# Nanobody mutations against a bacterial aspartate racemase: a design review

The target is a bacterial aspartate racemase, an enzyme that interconverts the L and D forms of aspartate. The chain used here may be one domain of it.

Target sequence: MKTIGLLGTAFTMEQAFYKGRLADRYGLDVIVPDAADRRQVHDIIYNELCLGKVAPESKAAYLKIVDQLRQRGAEGVILGCTEIGLLIDGSDTAVPLFDTARIHAAKAVDRALSAKVDA

The binder is a nanobody, and each round applies one or more mutations to the best design so far, called the baseline.

Starting design: QVQLVESGGGLVQAGDSLRLSCAASGRLSEDSEMGWFRQAPGKERERVASILVSGNSADYADSVKGRFTISRDNAKRTLYLQMNTLKPEDTAVYYCAAIETHGSFYWGQGTQVTVSS

Co-folded model of the target and the binder:
Amino acid sequence: MKTIGLLGTAFTMEQAFYKGRLADRYGLDVIVPDAADRRQVHDIIYNELCLGKVAPESKAAYLKIVDQLRQRGAEGVILGCTEIGLLIDGSDTAVPLFDTARIHAAKAVDRALSAKVDA
Amino acid sequence: QVQLVESGGGLVQAGDSLRLSCAASGRLSEDSEMGWFRQAPGKERERVASILVSGNSADYADSVKGRFTISRDNAKRTLYLQMNTLKPEDTAVYYCAAIETHGSFYWGQGTQVTVSS
């Protein structure tokens, strides 16, 4: 079973049904940040990113959280809200990031498992 | 593509109440998050309230806590904002927003609320 991080709104990160779908369909172990970091991720989405605001300190916070997920065994991180891509992308971290739309969540996970970086 | 249409704005006096509605023109999943934002003249748009389904709680901006209540009627696909004890600083265009899991934010066109002293 592969471990994948998930970032998104608090609703997305805390929903058992979404994490369960990924576990059941793909054999993934989905991990999320701790409660304080989940709140920070959520608040940055609602107060900054959905309004088009991109702050350097928020980028640093997200990258720190991505690295913490990696340290807990995440082999990649799913970006569960499109607006997160305004803040971070694959050039910012060695951790694979998967930016997904709702309709293609299952396909994004398949591509993540297939497209694991060769380097 | 889902469209959001706000209604219920208007001109009221300080201390009055007003109820905003936001109707979805297409289907949103039951997992969608919804919220209200506002933009006062010359200011950036800001979050007013949102519904977090996990834990069944709403988040509010500090400036509106205790005065505004967000609610959702899933049968009617409608989001509401009950605004009580309105103040002149609540004057703004109010926007409804929604996001589905793994999606992006959808925005309505806005409805004007003007609170006179």
């Amino acid at each position: 079973m592969k471990t994948i991080g998930l970032l998104g709104t608090a609703f997305t990160m805390e929903q058992a049904f979404y994490k369960g779908r990924l576990a059941d369909r793909y054999g993934l172990d989905v991990i999320v940040p701790d409660a304080a970091d989940r709140r920070q991720v959520h608040d940055i989405i609602y107060n900054e990113l959905c309004l088009g605001k991109v702050a350097p300190e928020s980028k640093a916070a997200y990258l720190k959280i991505v690295d913490q997920l990696r340290q807990r065994g995440a082999e990649g991180v799913i970006l569960g809200c499109t607006e997160i891509g305004l803040l971070i992308d694959g050039s910012d971290t060695a951790v694979p990031l998967f930016d997904t739309a709702r309709i293609h969540a299952a396909k994004a996970v398949d591509r993540a498992l297939s497209a694991k970086v060769d380097a | 593509q889902v469209q959001l249409v706000e209604s219920g704005g208007g001109l009221v006096q300080a201390g009055d109440s007003l109820r905003l509605s936001c109707a979805a023109s297409g289907r949103l999943s039951e997992d969608s998050e919804m919220g209200w934002f506002r933009q006062a003249p010359g200011k950036e748009r800001e979050r007013v309230a949102s519904i977090l389904v996990s834990g069944n709680s709403a988040d509010y901006a500090d400036s509106v806590k205790g005065r505004f209540t967000i609610s959702r009627d899933n049968a009617k696909r409608t989001l509401y904002l009950q605004m009580n004890t309105l103040k002149p600083e609540d004057t703004a265009v109010y926007y409804c927003a929604a996001i589905e899991t793994h999606g992006s934010f959808y925005w309505g066109q806005g409805t004007q609320v003007t609170v006179s002293s």

Everything said here about binding, poses and outcomes alike, comes from computed structures and not from measurement. Residues are numbered sequentially along each chain as shown, not by an antibody scheme.

The starting design sits on the target with CDR3 at the centre. Its Phe105 packs on the target's Ile45, Tyr46, Cys50 and Glu83. Next to it, His102 and Gly103 bond through their backbones to the target's Gly80 and Thr82, and the His102 side chain reaches the target's Tyr18 and Thr100. In CDR1, Glu33 hydrogen-bonds to the target's Thr9 and Tyr46. The framework takes part too: Phe37, Arg45, Arg47 and Trp107 cover the target's Tyr46, Cys50 and Leu51, while Glu44 forms a salt bridge with the target's Lys53. At the edge, Asp59 in CDR2 pairs with the target's Arg39 but lies near its Asp43, which carries the same charge.

## 1. Asp59→Thr + Thr101→Glu + His102→Leu

This round swaps one CDR2 residue and two CDR3 residues, and the predicted effect is neutral; the baseline stays. Thr59 gives up the salt bridge with the target's Arg39. Leu102 keeps its backbone bond to the target's Gly80 but loses the side-chain bonds to Tyr18 and Thr100, packing on the target's Ile103 instead. Glu101 now packs on the target's Thr12. The whole pose shifts, so these gains and losses cannot be assigned to single mutations.

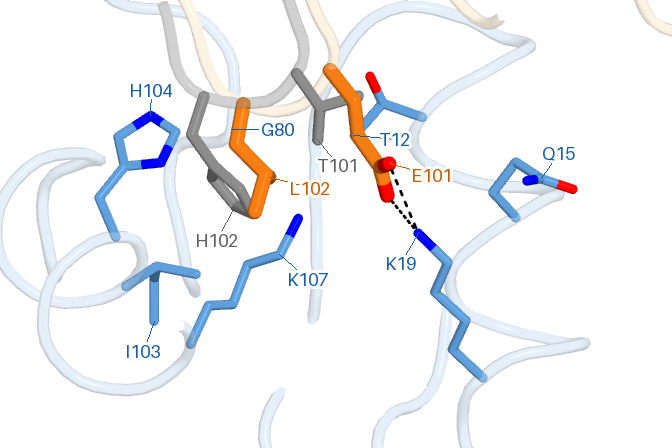
His102→Leu and Thr101→Glu near the target's Thr12, Gly80 and Ile103, with the old side chains gray, the new ones orange and the target's residues blue. Throughout, dashed lines are the polar contacts of just the one model drawn; the text goes by what most predictions agree on, which may be fewer bonds.

## 2. Ser29→Trp + Thr101→Trp

Putting tryptophan into CDR1 and CDR3 is predicted to destabilize the complex, and the baseline is kept. Trp29, like the serine before it, finds no steady contact. Trp101 does pack on the target's Phe11 and Tyr18, where threonine made only slight contact with the target. Meanwhile His102 loses its contacts with the target's Tyr18 and its backbone bond to Gly80. One likely reading is that the bulky Trp101 crowds out its neighbour.

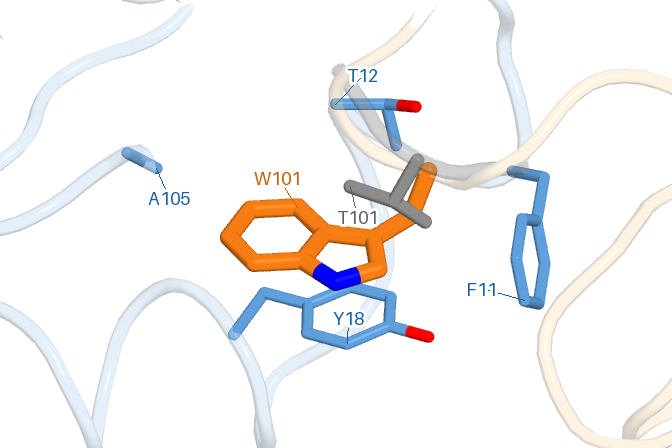
Thr101→Trp beside the target's Phe11, Thr12 and Tyr18.

## 3. Leu52→Pro + Val53→Pro

For this pair at the tip of CDR2, the predicted effect is positive, and both prolines join the baseline. Neither original residue holds a steady contact. Afterwards Pro53 packs on the target's Phe11, and Pro52 just reaches it. The extra nonpolar contact with that aromatic ring may account for the gain, though the two prolines are not tested apart.

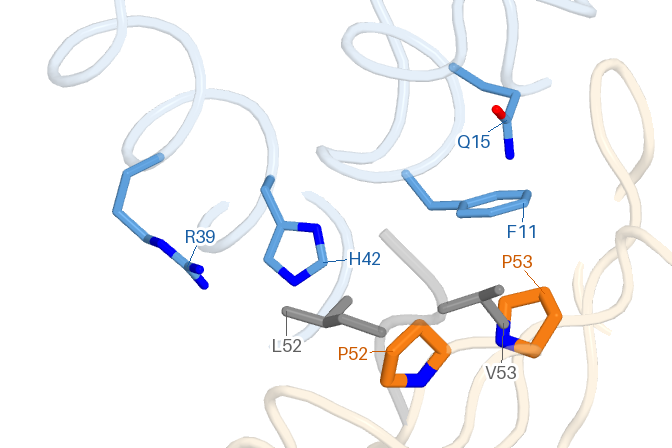
Leu52→Pro and Val53→Pro near the target's Phe11, Arg39 and His42.

## 4. Asp31→Gln + Phe105→Tyr

Together, this CDR1 mutation and this CDR3 mutation are predicted to destabilize the complex strongly; the baseline is unchanged. Gln31 gains a hydrogen bond to the target's Gln15. Tyr105, however, no longer packs on the target's Ile45 and Tyr46, and the backbone bond to Glu83 is gone. Tyrosine's added hydroxyl may suit this largely nonpolar site poorly, but the round does not separate the two mutations.

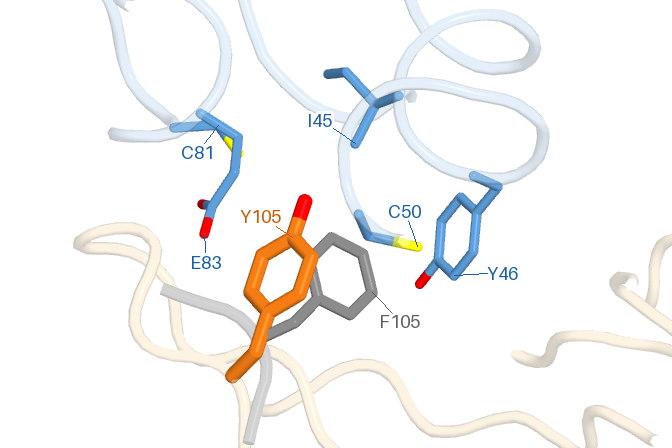
Phe105→Tyr among the target's Ile45, Tyr46, Cys50 and Glu83.

## 5. Ile99→Met + Thr101→Ser + Gly103→Pro

The predicted effect of these three CDR3 mutations is negative, so none is kept. Met99 leaves the target's Cys81 for Thr9, and Ser101 lacks the hydrogen bond that Thr101 makes to the target's Thr12. Pro103 loses both backbone bonds to the target's Thr82, and His102 loses its own to Gly80. Proline's backbone can form fewer hydrogen bonds than glycine's, which probably contributes; how much each mutation costs stays open.

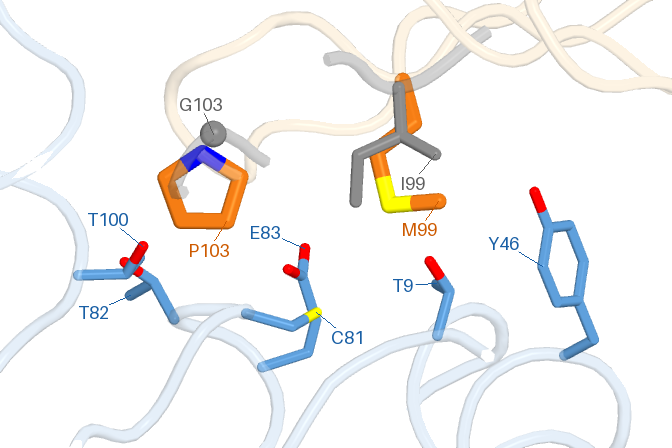
Gly103→Pro and Ile99→Met near the target's Thr9, Cys81 and Thr82.

## 6. His102→Phe

This single CDR3 mutation is predicted to stabilize the complex, and Phe102 enters the baseline. In the current pose, His102 bonds to the target's Gly80 and Thr100 through its backbone and packs on Thr100. Phe102 keeps the Gly80 bond, gives up the one to Thr100, and packs on the target's Ile78, Gly80 and Thr100. Phenylalanine is less polar than histidine, which plausibly suits a surface that includes Ile78. Asp31 and Thr101 also gain hydrogen bonds to the target's Tyr18.

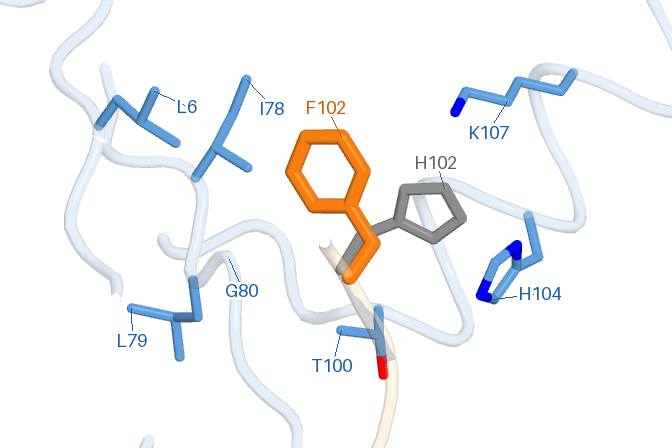
His102→Phe near the target's Ile78, Gly80 and Thr100.

## 7. Arg27→Phe + Leu28→Ser

At the start of CDR1, these two mutations leave the prediction essentially unchanged, and the baseline stands. Neither position touches the target before or after, which fits the flat result. Small changes appear elsewhere: Phe102 now packs on the target's Leu6, while Asp59 loses a hydrogen bond to the target's His42 and Thr101 loses one to Thr12.

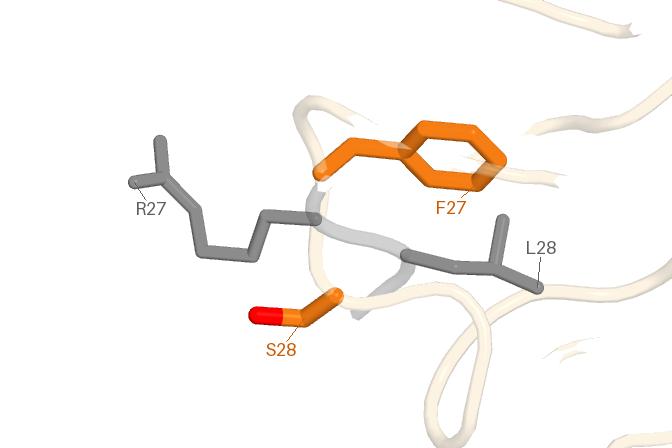
Arg27→Phe and Leu28→Ser, with no target residue close enough to be drawn.

## 8. Asp59→Lys + Phe102→Leu + Phe105→Leu

This combination has a strongly negative predicted effect, and the baseline is retained. The model no longer places the binder reliably, so there are no new contacts to interpret. What is at stake is clear from the old ones: Asp59 pairs with the target's Arg39, Phe102 packs on Ile78, and Phe105 packs on Ile45, Tyr46 and Cys50. Lys59 would bring a positive charge towards Arg39, a likely handicap, but the round cannot say which mutation does the damage.

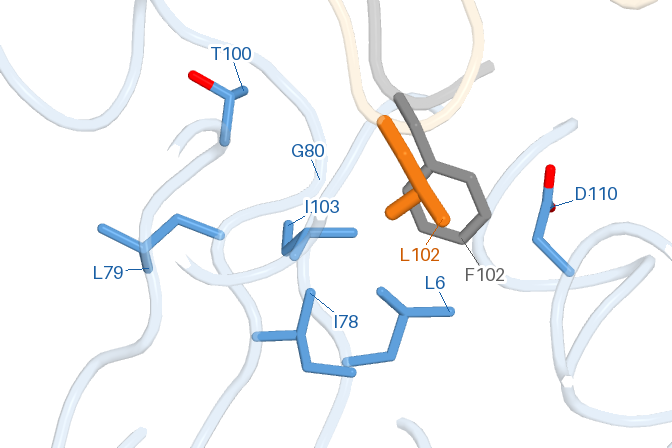
Phe102→Leu near the target's Leu6, Ile78, Gly80 and Thr100.

## 9. Ser32→Tyr + Pro52→Met + Thr101→Pro

Spread over all three CDRs, these mutations are predicted to stabilize the complex, and all three are carried forward. Tyr32 makes no steady contact. Met52 packs on the target's Phe11, which Pro52 only grazes. Pro101 gives up threonine's hydrogen bonds to the target's Thr12 and Tyr18 but still packs on both, and adds Phe11. More nonpolar surface around Phe11 may be the benefit, with the share of each mutation unresolved.

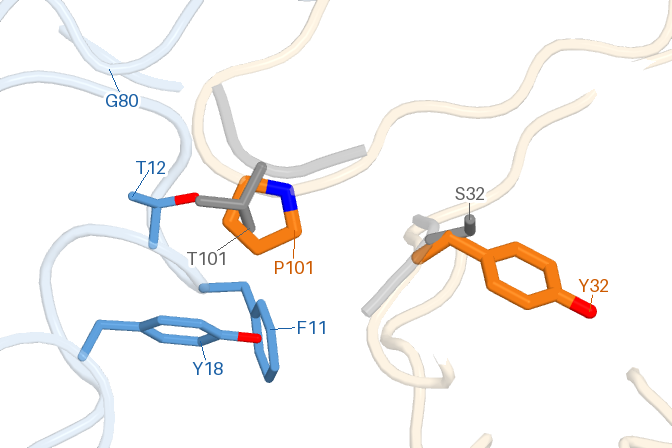
Thr101→Pro and Ser32→Tyr near the target's Phe11, Thr12 and Tyr18.

## 10. Glu33→Gln

Replacing this CDR1 glutamate with its uncharged counterpart is predicted to destabilize the complex; Glu33 stays. Gln33 still hydrogen-bonds to the target's Thr9 and Tyr46, but no longer packs on Thr9. Arg47 in the framework also loses its salt bridge with the target's Asp43. Since the two side chains are nearly the same size, the missing negative charge is the likeliest cause.

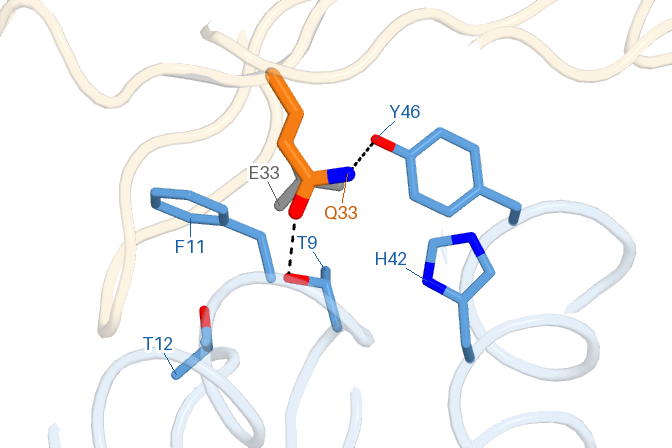
Glu33→Gln near the target's Thr9, Phe11 and Tyr46.

## 11. Ser104→Gln

Lengthening this CDR3 side chain gives no clear predicted change, and the baseline remains. Ser104 packs on the target's Thr82, and Gln104 does the same. Both are uncharged and polar, so the similar result is unsurprising.

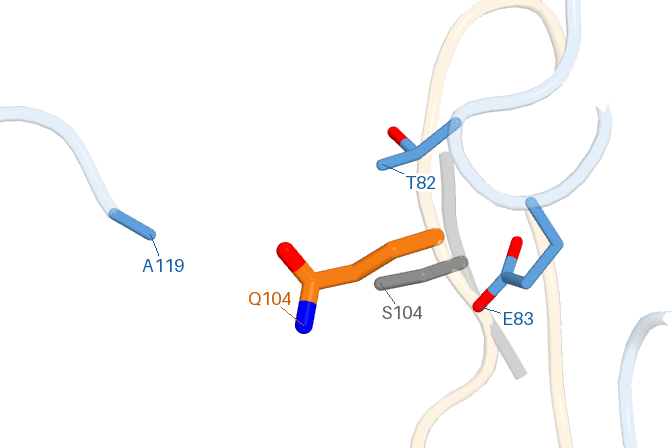
Ser104→Gln near the target's Thr82 and Glu83.

## 12. Met52→Asp

In CDR2, trading methionine for a charged aspartate is predicted to be neutral, so the baseline holds. Met52 packs on the target's Phe11, while Asp52 has no steady contact. Losing that contact at no clear cost suggests that Met52 adds little by itself.

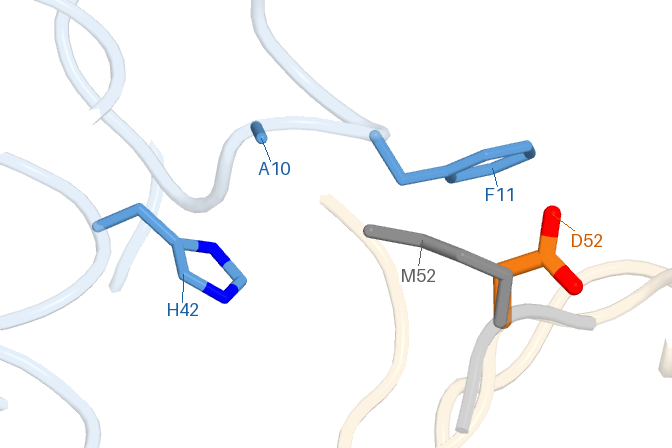
Met52→Asp near the target's Ala10, Phe11 and His42.

## 13. Pro101→Ile + Phe105→Thr

The predicted effect of this CDR3 pair is strongly negative, and neither mutation is adopted. Ile101 still packs on the target's Phe11 and Thr12 but drops Tyr18. Thr105 keeps only Cys50 of the nonpolar contacts, though it adds a side-chain hydrogen bond to the target's Glu83. A small polar side chain probably cannot replace the packing of a large aromatic one, although Ile101 may share the blame.

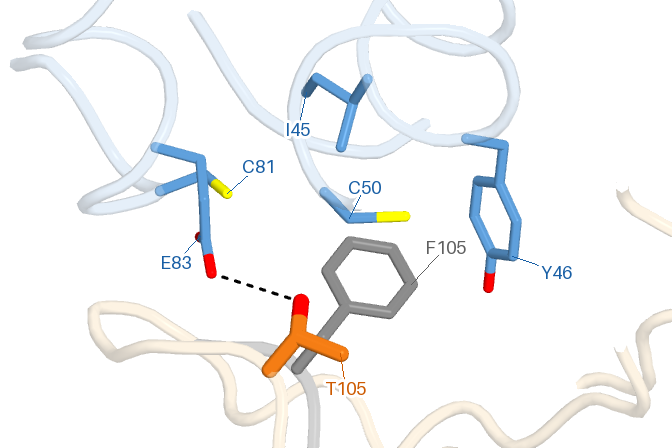
Phe105→Thr among the target's Ile45, Tyr46, Cys50 and Glu83.

## 14. Gly103→Lys

Adding a long, positively charged side chain in CDR3 makes no clear difference to the prediction; glycine stays in the baseline. Lys103 keeps the backbone-to-backbone hydrogen bond with the target's Thr82 and loses the second backbone bond to that residue. Its side chain makes no steady contact, so the surviving backbone link may be what counts.

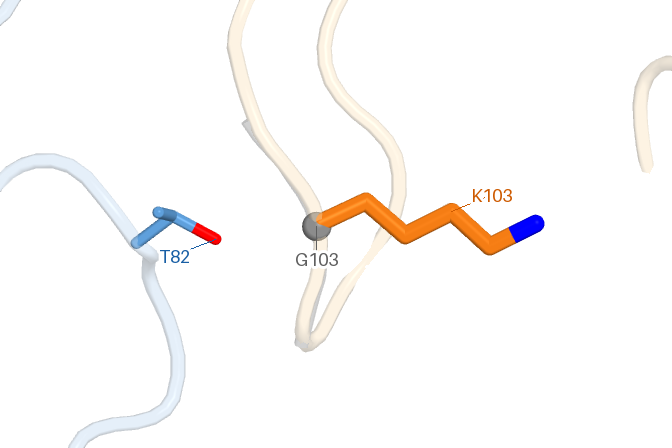
Gly103→Lys beside the target's Thr82.

## 15. Pro53→Thr + Phe102→Met + Phe105→Tyr

One CDR2 and two CDR3 mutations together are predicted to destabilize the complex severely, so the baseline does not move. Again the model yields no dependable pose. The baseline contacts at risk are Pro53 on the target's Phe11, Phe102 on Leu6, Thr12, Ile78 and Gly80, and Phe105 on its Ile45, Tyr46 and Cys50 site. The contacts cannot show which loss matters most.

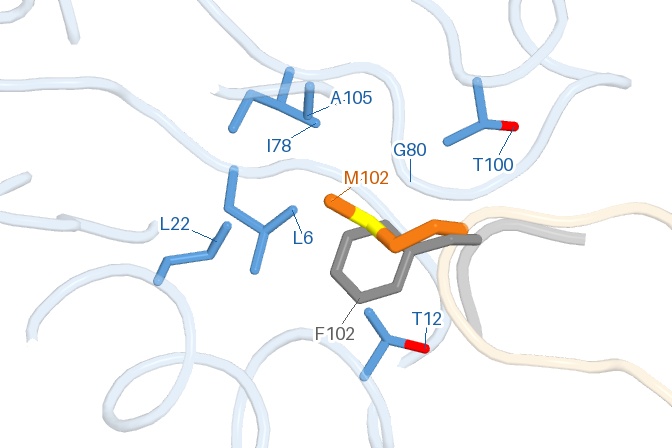
Phe102→Met near the target's Leu6, Thr12, Ile78 and Gly80.

## 16. Ser104→Asp

A negative charge at this CDR3 position has a negative predicted effect, and Ser104 is kept. Asp104 packs on the target's Thr82 as serine does, and even adds a hydrogen bond to it. But it also sits close to the target's Glu83, and repulsion between like charges is the probable reason for the loss. Met52 also comes away from the target's Phe11.

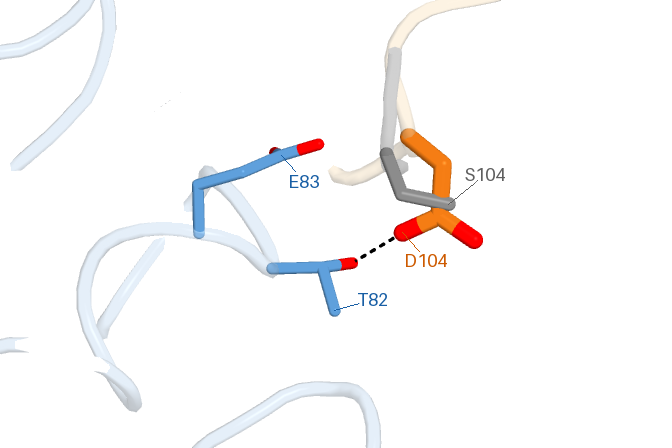
Ser104→Asp near the target's Thr82 and Glu83.

## 17. Ser50→Thr + Phe102→Tyr + Phe105→Tyr

These three conservative mutations are predicted to destabilize the complex, and the baseline is retained. Thr50 packs on the target's Tyr46 just as Ser50 does, and Tyr105 preserves every contact of Phe105. Tyr102 exchanges the target's Leu6 for Thr100, adding a backbone bond there. The contacts do not explain the result.

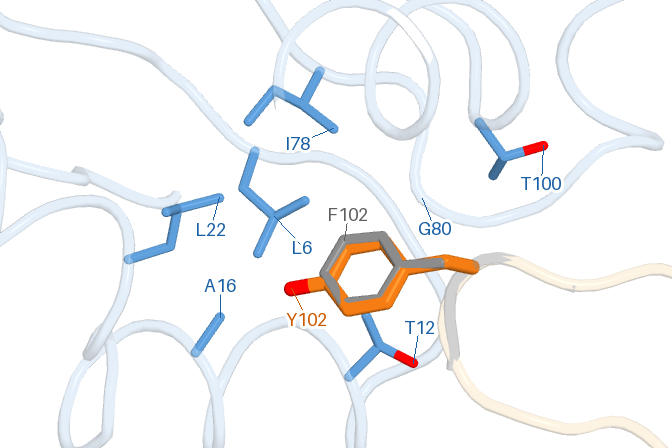
Phe102→Tyr near the target's Leu6, Thr12, Ile78 and Thr100.

## 18. Asp31→Arg + Glu33→Asp + Phe105→Ser

Two CDR1 mutations and one in CDR3 produce a large negative predicted effect; all are dropped. Arg31 packs on the target's Phe11, Phe17 and Tyr18. Asp33 keeps the hydrogen bond to the target's Thr9 but loses the one to Tyr46. Ser105 bonds to the target's Glu83 yet loses all of phenylalanine's packing, a probable major cost for so small a side chain. The three effects remain entangled.

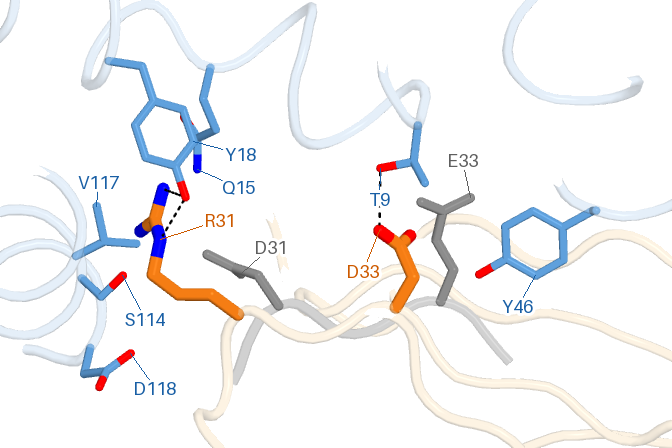
Glu33→Asp and Asp31→Arg near the target's Thr9, Gln15, Tyr18 and Tyr46.

## 19. Phe105→Leu

Tested alone, this CDR3 mutation is predicted to destabilize the complex strongly, and Phe105 remains. Leu105 still packs on the target's Cys50 and Glu83, but loses Ile45, Tyr46 and the backbone bond to Glu83. Arg47 also loses its salt bridge with the target's Asp43. Leucine is nonpolar too, so greasiness alone seems insufficient; the larger aromatic ring appears to matter.

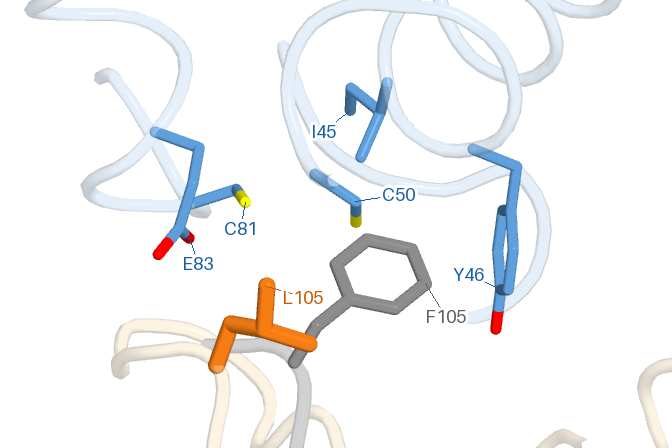
Phe105→Leu among the target's Ile45, Tyr46, Cys50 and Glu83.

## The best design

The best design is the baseline set in round 9. It differs from the start by Ser32→Tyr, Leu52→Met, Val53→Pro, Thr101→Pro and His102→Phe, and the combined predicted effect is positive and large.

Final design: QVQLVESGGGLVQAGDSLRLSCAASGRLSEDYEMGWFRQAPGKERERVASIMPSGNSADYADSVKGRFTISRDNAKRTLYLQMNTLKPEDTAVYYCAAIEPFGSFYWGQGTQVTVSS

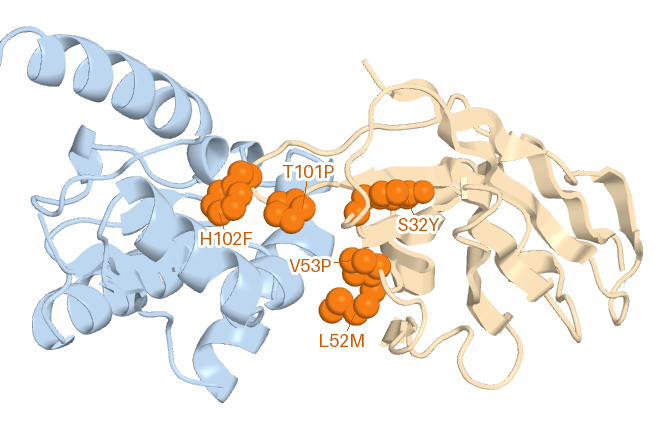
The whole final complex, with the target pale blue, the binder pale orange and the side chains that differ from the start shown as orange spheres.

## What this target wants from a binder

The predictions favor a phenylalanine at 105 above all, set against the target's Ile45, Tyr46, Cys50 and Glu83. Leucine alone costs a great deal there, and every combination containing tyrosine, threonine or serine at 105 also does worse.

At 102 they favor phenylalanine over histidine, facing the target's Ile78 and Gly80. Leucine, methionine and tyrosine bring no gain there, but they are tried only alongside other mutations.

Position 33 wants glutamate, since removing its charge alone is predicted to hurt. At 104, a small or uncharged polar side chain is acceptable, while a negative charge near the target's Glu83 is best avoided. Position 103 tolerates lysine, so its backbone link to the target's Thr82 seems to matter more than its side chain; proline there is doubtful.

Around the target's Phe11, proline at 53 and 101 appears in improved designs, though never tested alone. Position 52 is forgiving, and 27 and 28 offer little leverage. For a next attempt, the predictions favor holding Glu33, Phe102 and Phe105 fixed and exploring around them, one mutation at a time where the cause matters.